# A minibinder on the loops of a cyclophilin-like domain

A tryptophan in a surface loop is the landmark of this site on a cyclophilin-like domain-containing protein from Pseudomonadota. Around it the target offers prolines, tyrosines, a histidine, a leucine and several acidic side chains. All structures here are computer models, and the effects on binding are predicted from them rather than measured.

Target sequence: MKIKLTSNGGMVIATGMLEDHPSARDFAALLPLTLTLMDYAETEKISDLPRAITTHGAPDACTPVAGDISFYAPWGNLALFYENGHLSPGLVRLGRLQSGIAEIGSVGAAHTVEITLLEE

Starting minibinder, 76 residues: MKKIVFIEVPNLEVIDIEKDEDSISYIINAKYEDKEYEITLTVSKKDKNFASIIDEDGNEREFEIENPRAFYIEID

This is the structural model for those sequences.
Amino acid sequence: MKIKLTSNGGMVIATGMLEDHPSARDFAALLPLTLTLMDYAETEKISDLPRAITTHGAPDACTPVAGDISFYAPWGNLALFYENGHLSPGLVRLGRLQSGIAEIGSVGAAHTVEITLLEE
Amino acid sequence: MKKIVFIEVPNLEVIDIEKDEDSISYIINAKYEDKEYEITLTVSKKDKNFASIIDEDGNEREFEIENPRAFYIEID
Repeated sequence: MKIKLTSNGGMVIATGMLEDHPSARDFAALLPLTLTLMDYAETEKISDLPRAITTHGAPDACTPVAGDISFYAPWGNLALFYENGHLSPGLVRLGRLQSGIAEIGSVGAAHTVEITLLEE
Repeated sequence: MKKIVFIEVPNLEVIDIEKDEDSISYIINAKYEDKEYEITLTVSKKDKNFASIIDEDGNEREFEIENPRAFYIEID
């Protein structure tokens, strides 16, 4: 399942590919979403999701790498990594950015994006 | 002498997860310099985060932490 992230001016700033597992499918079921991205720890952009997604069958922890699209279960937020992070209990990888990693890292605080499914 | 060790140590394993109304606790077995530690990482959205460490002698220490995905702990 392919996704794109567009700025509020309509410009595509990133594209990604979701994995094929329960958590990733549950995230895809929320799309389209309009989210406000906030920087966290100089490694990722985060935004709360409108509801928690399932972690059924997911590993208990994940080490994020730049480009990861992830869900952080304890806080219920989407995380878009533009730098590597540390092994994190409760982090579930949903997919990867295929383009736009640097762009995600460079957008300013409180940047609004729309995330949509792309038809293959 | 006290050491400050990043939580992401070699051989870290989540061995249990305990959910409560406002928090989730991850029980972790970690090895560092041939010693084993049991770490409980408690994460809350609405309240503070904590890490507790039990060493091989059963001594427990607790730390308030700001970033549950990147923090340091103090060991002897």

At the outset, the binder's strands cover target Pro74 and Pro89, while its loops reach target Trp75, Tyr40 and His86, among others. Each design mutates the incumbent, meaning the best design so far, and is compared with it.

## Design 1: p.Pro68Glu

The prediction marks p.Pro68Glu as strongly affinity-reducing. Binder Pro68 lies in a loop against target Trp75, and with glutamate there the binder cannot be placed reliably. Presumably a flexible, charged side chain is a poor substitute for a ring that both stiffens the loop and covers the indole.

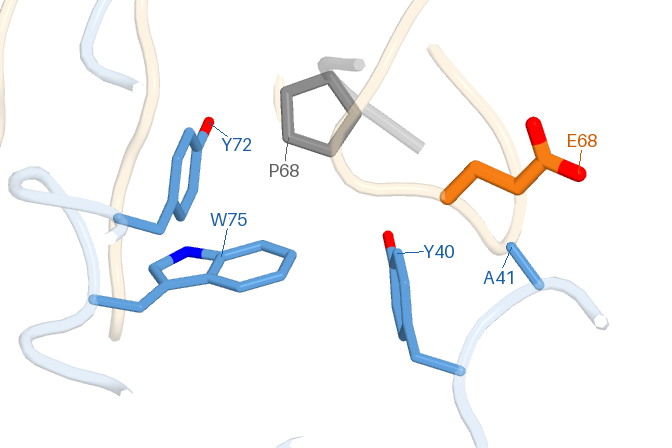
p.Pro68Glu on the earlier pose, with the old side chain gray, the new one orange, and target Tyr40, Tyr72 and Trp75 blue. Throughout, dashed lines are the polar contacts of just the one model drawn; the text goes by what most predictions agree on, which may be fewer bonds.

## Design 2: p.Leu12Asn and p.Val14Pro

As long as p.Leu12Asn and p.Val14Pro are both included, the binder is expected to fall far short of the incumbent. Its loop residue Leu12 normally touches target Leu87, and its strand residue Val14 meets target Asp60 and Pro89. The mutant has no convincing pose. Asparagine gives up hydrophobic surface and proline can disrupt a strand, so either could be responsible.

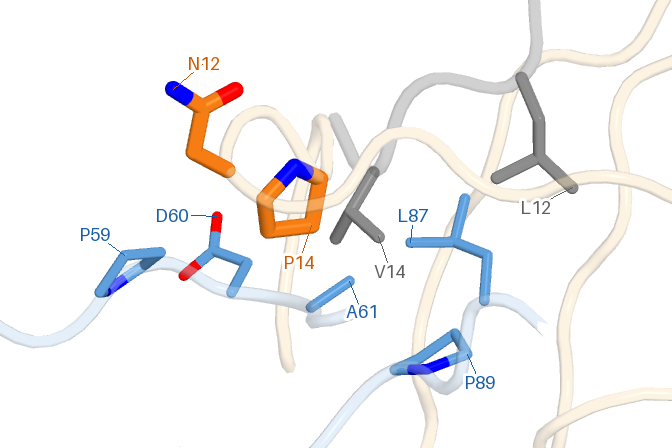
p.Leu12Asn and p.Val14Pro on the earlier pose, near target Asp60, Leu87 and Pro89.

## Design 3: p.Ile7Gly

The mutation p.Ile7Gly improves predicted binding and is carried forward. In this binder loop, isoleucine has no steady partner, and glycine only grazes target His86 and Leu87. The larger changes are nearby: binder Phe6 moves from target His86 to Pro89, and binder Val5 meets that histidine as binder Glu8 lets go. Binder Pro68 also gains target Tyr72. Glycine may give the backbone freedom to settle differently.

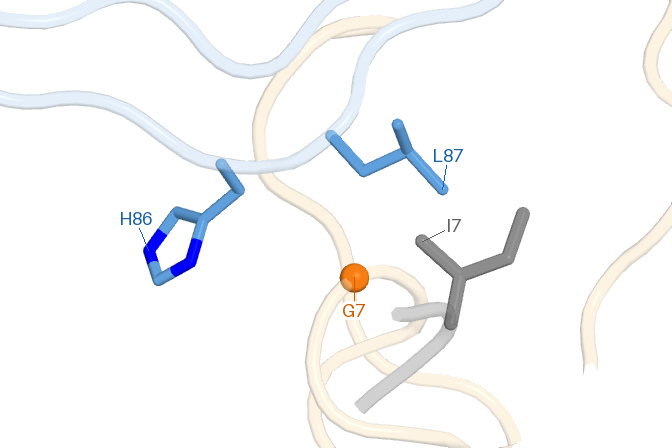
p.Ile7Gly beside target His86 and Leu87, with the old binder laid onto the new pose.

## Design 4: p.Tyr26Arg and p.Arg69Gln

Carrying p.Tyr26Arg and p.Arg69Gln, the modelled complex appears far less stable than the incumbent. Binder Tyr26, on strand 3, normally covers target Pro74, Pro89 and Gly90. Binder Arg69 reaches from a loop across target Tyr40, Tyr72 and Ser88 and forms a salt bridge with target Glu44. With both replaced, no dependable pose emerges, and their effects cannot be separated.

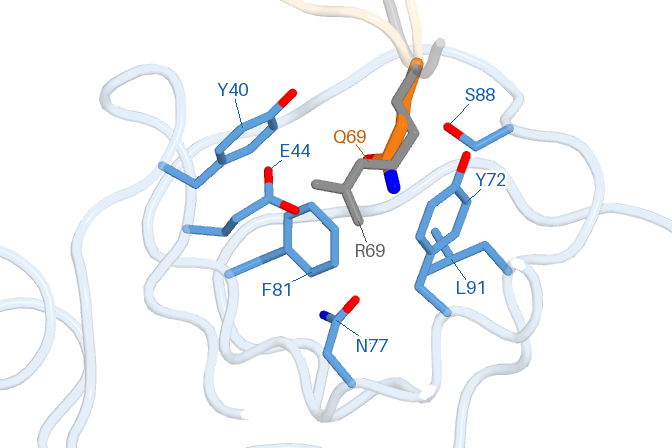
p.Arg69Gln among target Tyr40, Glu44, Tyr72 and Ser88.

## Design 5: p.Glu33Asp and p.Asn67Asp

The short version for p.Glu33Asp with p.Asn67Asp is better predicted binding, so both loop mutations stay. Binder position 33 has no steady contact either way, and Asp67 keeps the asparagine's hydrogen bond and packing with target Tyr40. Binder Arg69 gains a hydrogen bond to target Ser88, binder Ala70 meets target His86, and binder Pro68 leaves target Tyr72. A carboxylate may accept the tyrosine's hydrogen bond better, but neither mutation is tested alone.

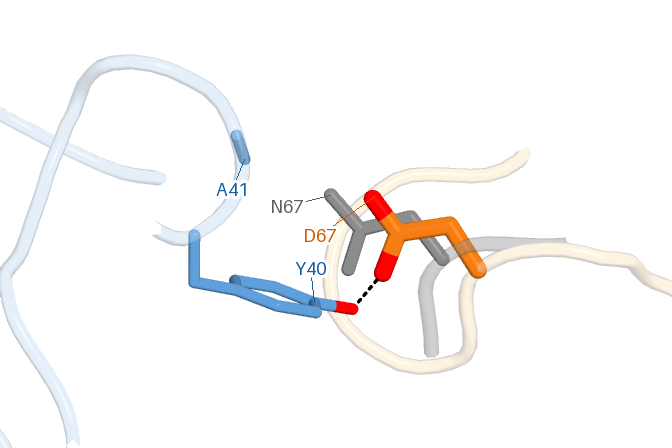
p.Asn67Asp beside target Tyr40 and Ala41.

## Design 6: p.Ser44Lys

The computed verdict on p.Ser44Lys is affinity-reducing. This binder loop residue hydrogen-bonds to target Trp75 through its backbone, and lysine keeps that bond. However, binder Val43 loses target Tyr72, and binder Lys45 loses its salt bridge to target Asp48. A second positive charge beside that lysine may unsettle the loop.

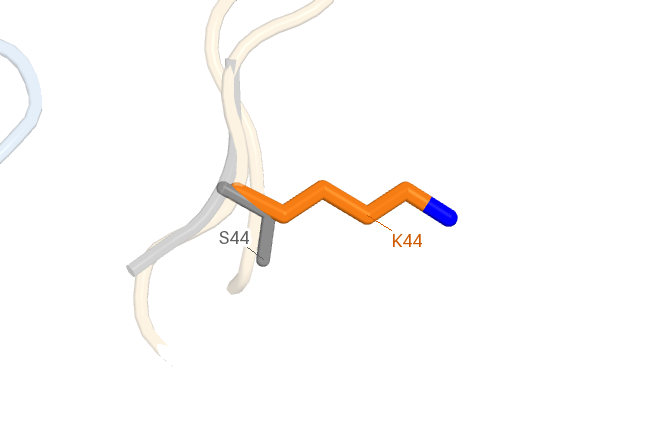
Close-up of p.Ser44Lys, with no target residue near enough to draw.

## Design 7: p.Leu41Phe

With p.Leu41Phe included, the binder is predicted to underperform the incumbent. Both side chains reach target Pro89 from strand 4, but in the mutant, binder Val14 loses that proline and binder Val43 loses target Tyr72. The larger ring probably crowds its neighbours.

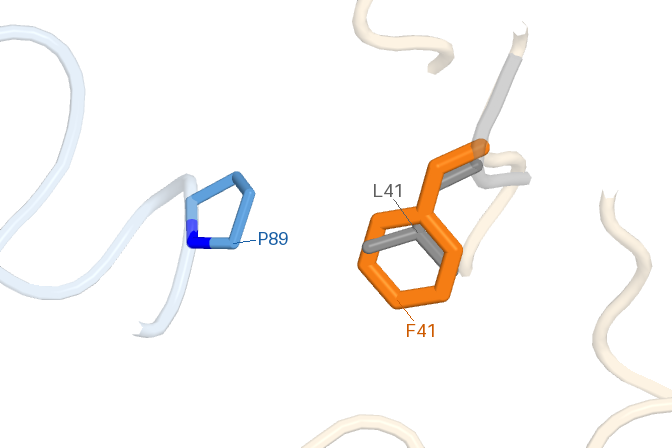
p.Leu41Phe next to target Pro89.

## Design 8: p.Val43Leu

The mutation p.Val43Leu weakens predicted binding. Valine in this binder loop touches target Tyr72, Pro74 and Trp75, whereas leucine keeps only Pro74. Hydrogen bonds from binder Lys45 to the target's Trp75 backbone and from binder Arg69 to target Ser88 also go. The longer side chain may push the loop out of position.

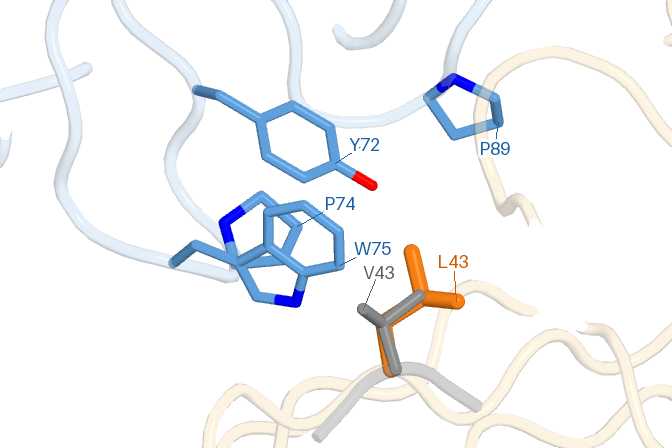
p.Val43Leu with target Tyr72, Pro74, Trp75 and Pro89.

## Design 9: p.Val43Pro

Carrying p.Val43Pro, the modelled complex appears more stable, and this design becomes the incumbent. Like leucine, proline keeps only target Pro74, so local contacts do not explain the gain. Farther off, binder Val14 and Ile17 pick up target Leu87, and Ile17 also reaches target Ala61. Binder Val5, Leu12 and Val14 release target His86, Leu87 and Asp60, respectively. Perhaps the compact ring fixes a loop shape that seats the strands better.

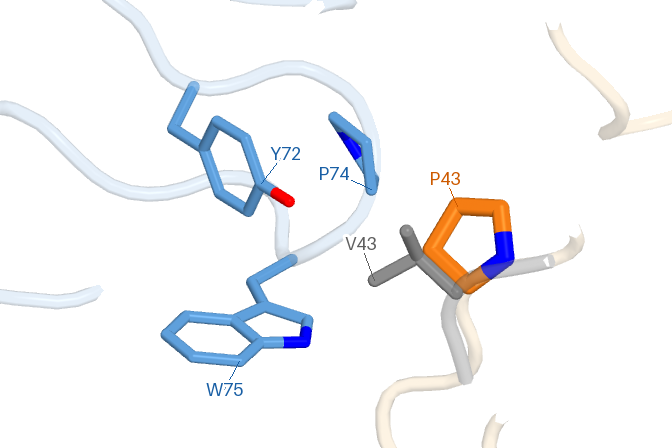
p.Val43Pro with target Tyr72, Pro74 and Trp75.

## Design 10: p.Val14Arg and p.Ile28Val

In short, p.Val14Arg with p.Ile28Val is expected to bind much worse. On binder strand 2, Val14 rests against target Leu87, while arginine finds no steady partner. On strand 3, shortening Ile28 leaves it scarcely reaching target Pro89. Both changes thin the hydrophobic contact, and either may account for the drop.

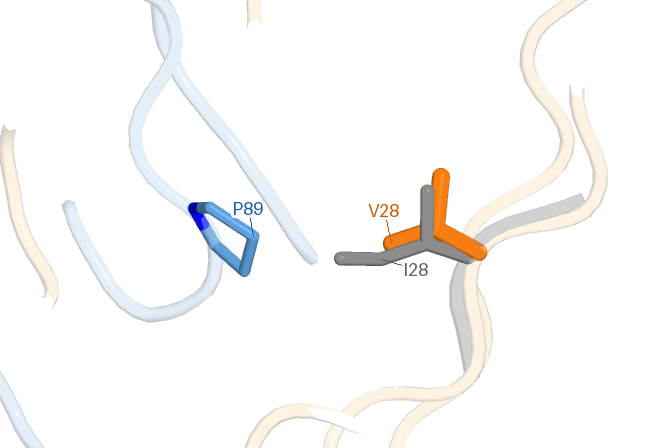
p.Ile28Val beside target Pro89.

## Design 11: p.Gly7Ile and p.Ala70Lys

Together, p.Gly7Ile and p.Ala70Lys are predicted to be strongly affinity-reducing. The restored isoleucine loses glycine's faint touch on target His86, and binder loop position 70 has no steady contact before or after. Binder Val14 and Ile17 slip from target Leu87 back toward Asp60, which suggests that the strands return to their earlier seating.

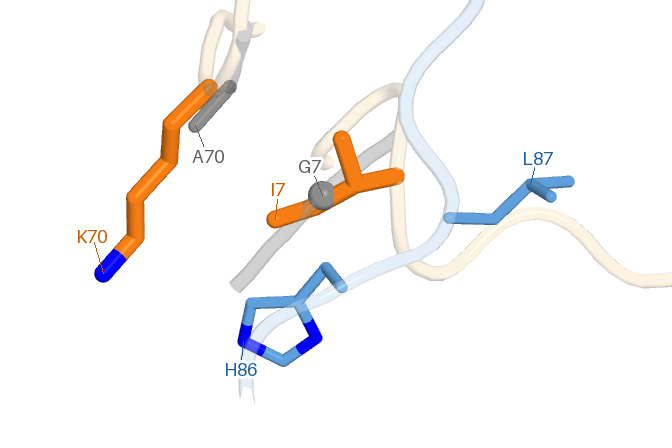
p.Gly7Ile and p.Ala70Lys near target His86 and Leu87.

## Design 12: p.Lys19Arg and p.Arg69Leu

As long as it has p.Lys19Arg and p.Arg69Leu, the binder is predicted to trail the incumbent badly. Its Lys19, on strand 2, lies against target Asp60 and makes a backbone hydrogen bond to it, whereas arginine only brushes target Thr55 and Asp60. Binder Leu69 still covers target Tyr40 and Tyr72 but loses the Glu44 salt bridge and Ser88 hydrogen bond. The missing polar contacts are a plausible cause, though the blame cannot be divided.

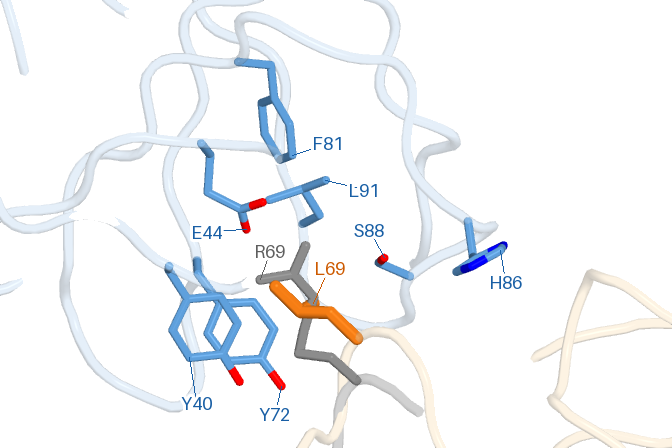
p.Arg69Leu among target Tyr40, Glu44, Tyr72 and Ser88.

## Design 13: p.Leu41Ile

The mutation p.Leu41Ile greatly weakens predicted binding. Isoleucine still touches target Pro89, but binder Ser44 loses its backbone hydrogen bond to target Trp75. That seems little for so large an effect. Since phenylalanine also does worse, the position probably depends on leucine's particular shape.

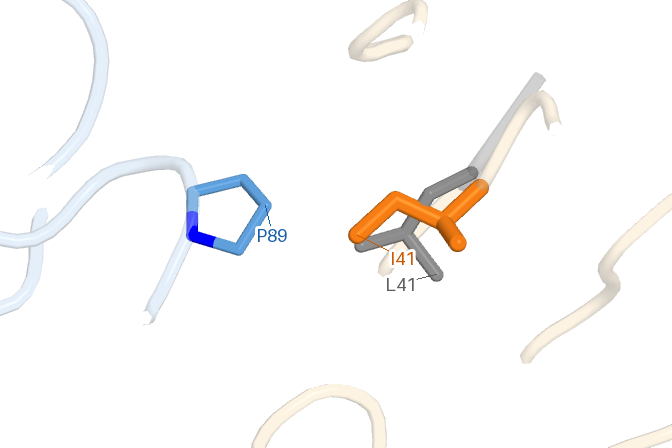
p.Leu41Ile next to target Pro89.

## Design 14: p.Ala70Lys

With p.Ala70Lys alone, the modelled complex looks far less stable than the incumbent. Lysine gains a contact with target His86 that alanine lacks, yet binder Val14 and Ile17 again leave target Leu87. This mutation thus suffices for a shift like that in design 11, perhaps because its bulk displaces the binder.

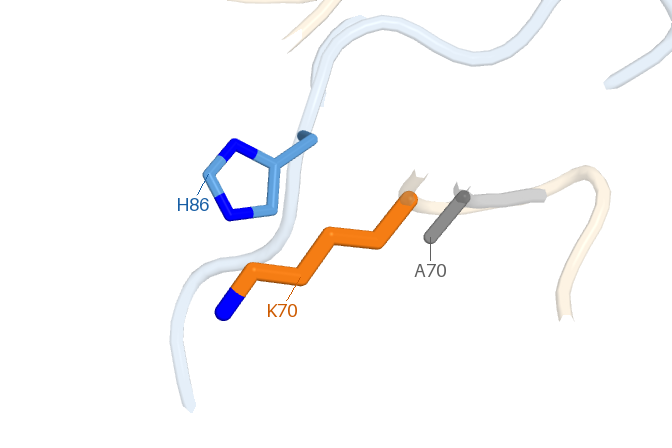
p.Ala70Lys beside target His86.

## Design 15: p.Gly7Ile and p.Lys19Glu

The short version for p.Gly7Ile with p.Lys19Glu is much worse predicted binding. Binder Ile7 lies against target His86 this time, but binder Glu19 loses the lysine's hold on target Asp60, and strand 2 again slides off target Leu87. Repulsion between the carboxylates is plausible, although this pairing does not isolate it.

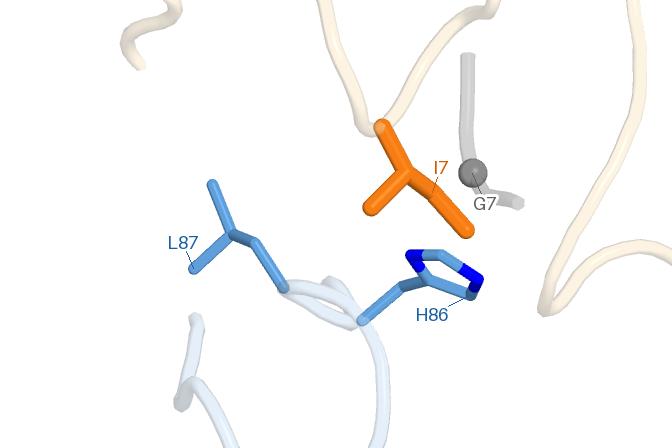
p.Gly7Ile with target His86 and Leu87.

## Design 16: p.Phe6Ala

The prediction labels p.Phe6Ala strongly affinity-reducing. Phenylalanine reaches target Pro89 from binder strand 1, while alanine merely skims target His86. Binder Phe71 comes onto the proline, but binder Tyr26 loses target Pro74 and binder Lys45 loses its hydrogen bond to target Trp75. The ring seems to support packing well beyond its own contact.

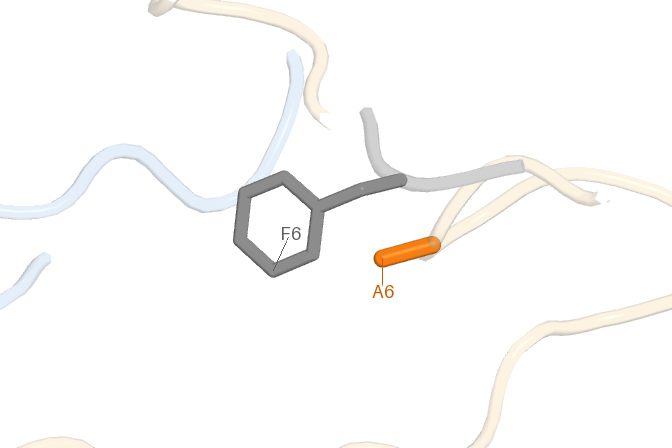
p.Phe6Ala with the old binder laid onto the new pose and no target residue close enough to draw.

## Design 17: p.Tyr26Ile

With p.Tyr26Ile in place, the binder is expected to lag far behind the incumbent. Tyrosine spans target Pro74, Pro89 and Gly90, and the isoleucine variant finds no trustworthy placement. Aromatic faces stack well against proline rings, and a shorter, branched side chain probably cannot bridge the two.

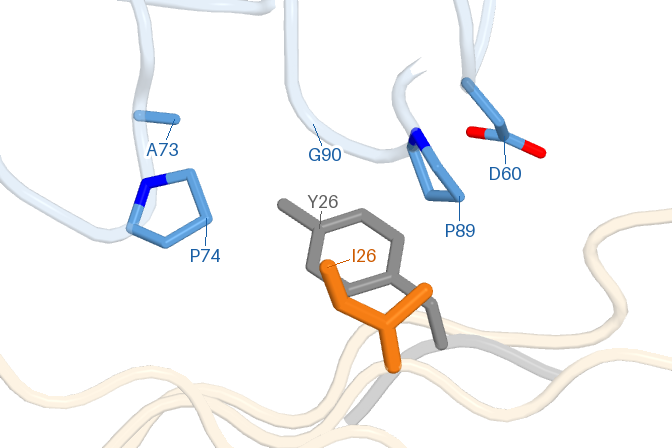
p.Tyr26Ile near target Pro74, Pro89 and Gly90.

## Design 18: p.Tyr26Val and p.Ser44Leu

Combining p.Tyr26Val and p.Ser44Leu sharply weakens predicted binding. The binder gives up its aromatic cover for the target prolines and alters the residue whose backbone bonds to target Trp75, leaving the pose uncertain. Design 17 suggests that losing tyrosine could be enough, but leucine's share is unknown.

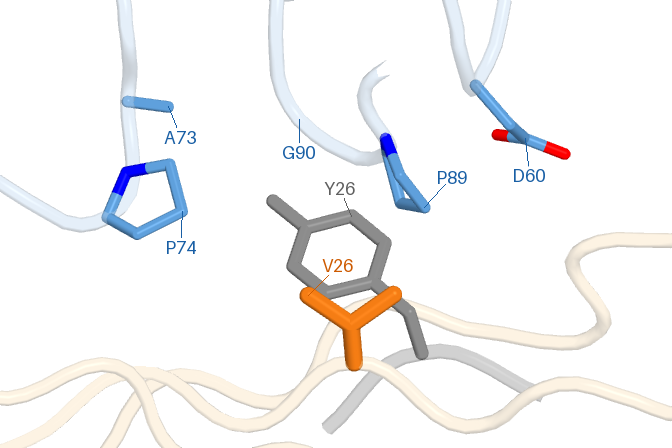
p.Tyr26Val near target Pro74, Pro89 and Gly90.

## Design 19: p.Lys48Gly

Carrying p.Lys48Gly, the computed complex appears less stable than the incumbent. Neither residue at this binder loop position steadily touches the target, yet binder Ser44 and Lys45 both lose their hydrogen bonds to target Trp75. Glycine may loosen the loop that presents them.

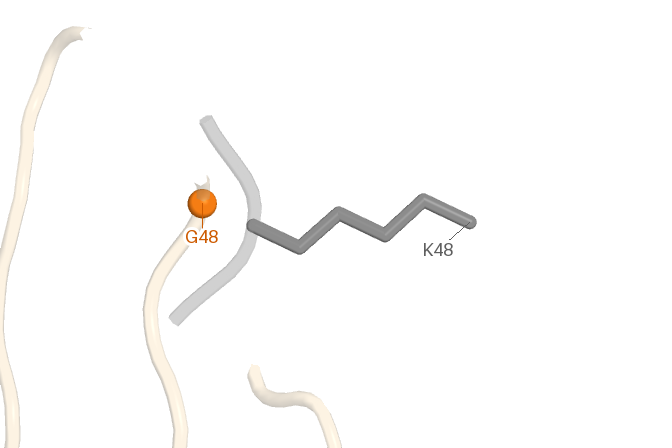
Close-up of p.Lys48Gly, with no target residue within drawing distance.

## The design with p.Ile7Gly, p.Glu33Asp, p.Val43Pro and p.Asn67Asp

Design 9 is the best overall. Its interface is modelled with confidence, and it is predicted to bind far better than the starting minibinder.

Final sequence: MKKIVFGEVPNLEVIDIEKDEDSISYIINAKYDDKEYEITLTPSKKDKNFASIIDEDGNEREFEIEDPRAFYIEID

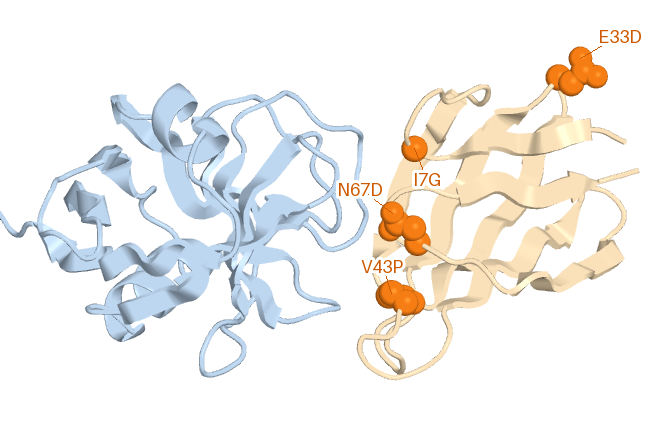
The whole final complex, with the target pale blue, the binder pale orange and the side chains that differ from the start as orange spheres.

## What this target wants

The predictions favor a closely fitted hydrophobic surface over target Pro74, Pro89 and Leu87. On the binder, that means aromatic rings at Phe6 and Tyr26, leucine at position 41, and aliphatic side chains at Val14, Ile17 and Ile28. Support for those last three comes only from contacts and, for Val14 and Ile28, paired mutations.

Around that patch, the favored models have matched polar partners. Binder Arg69 pairs with target Glu44 and Ser88, binder Lys45 with target Asp48, binder Lys19 with target Asp60, and binder Asp67 with target Tyr40. Target Trp75 is held by binder Pro68, Lys45 and the backbone of Ser44.

In the binder's loops, the predictions prefer glycine at 7, proline at 43 and a small residue at 70. They disfavor lysine at 44 or 70, leucine at 43, glutamate at 68 and glycine at 48. Predicted gains come from adjusting the loops while leaving the hydrophobic side chains of the strands as they are.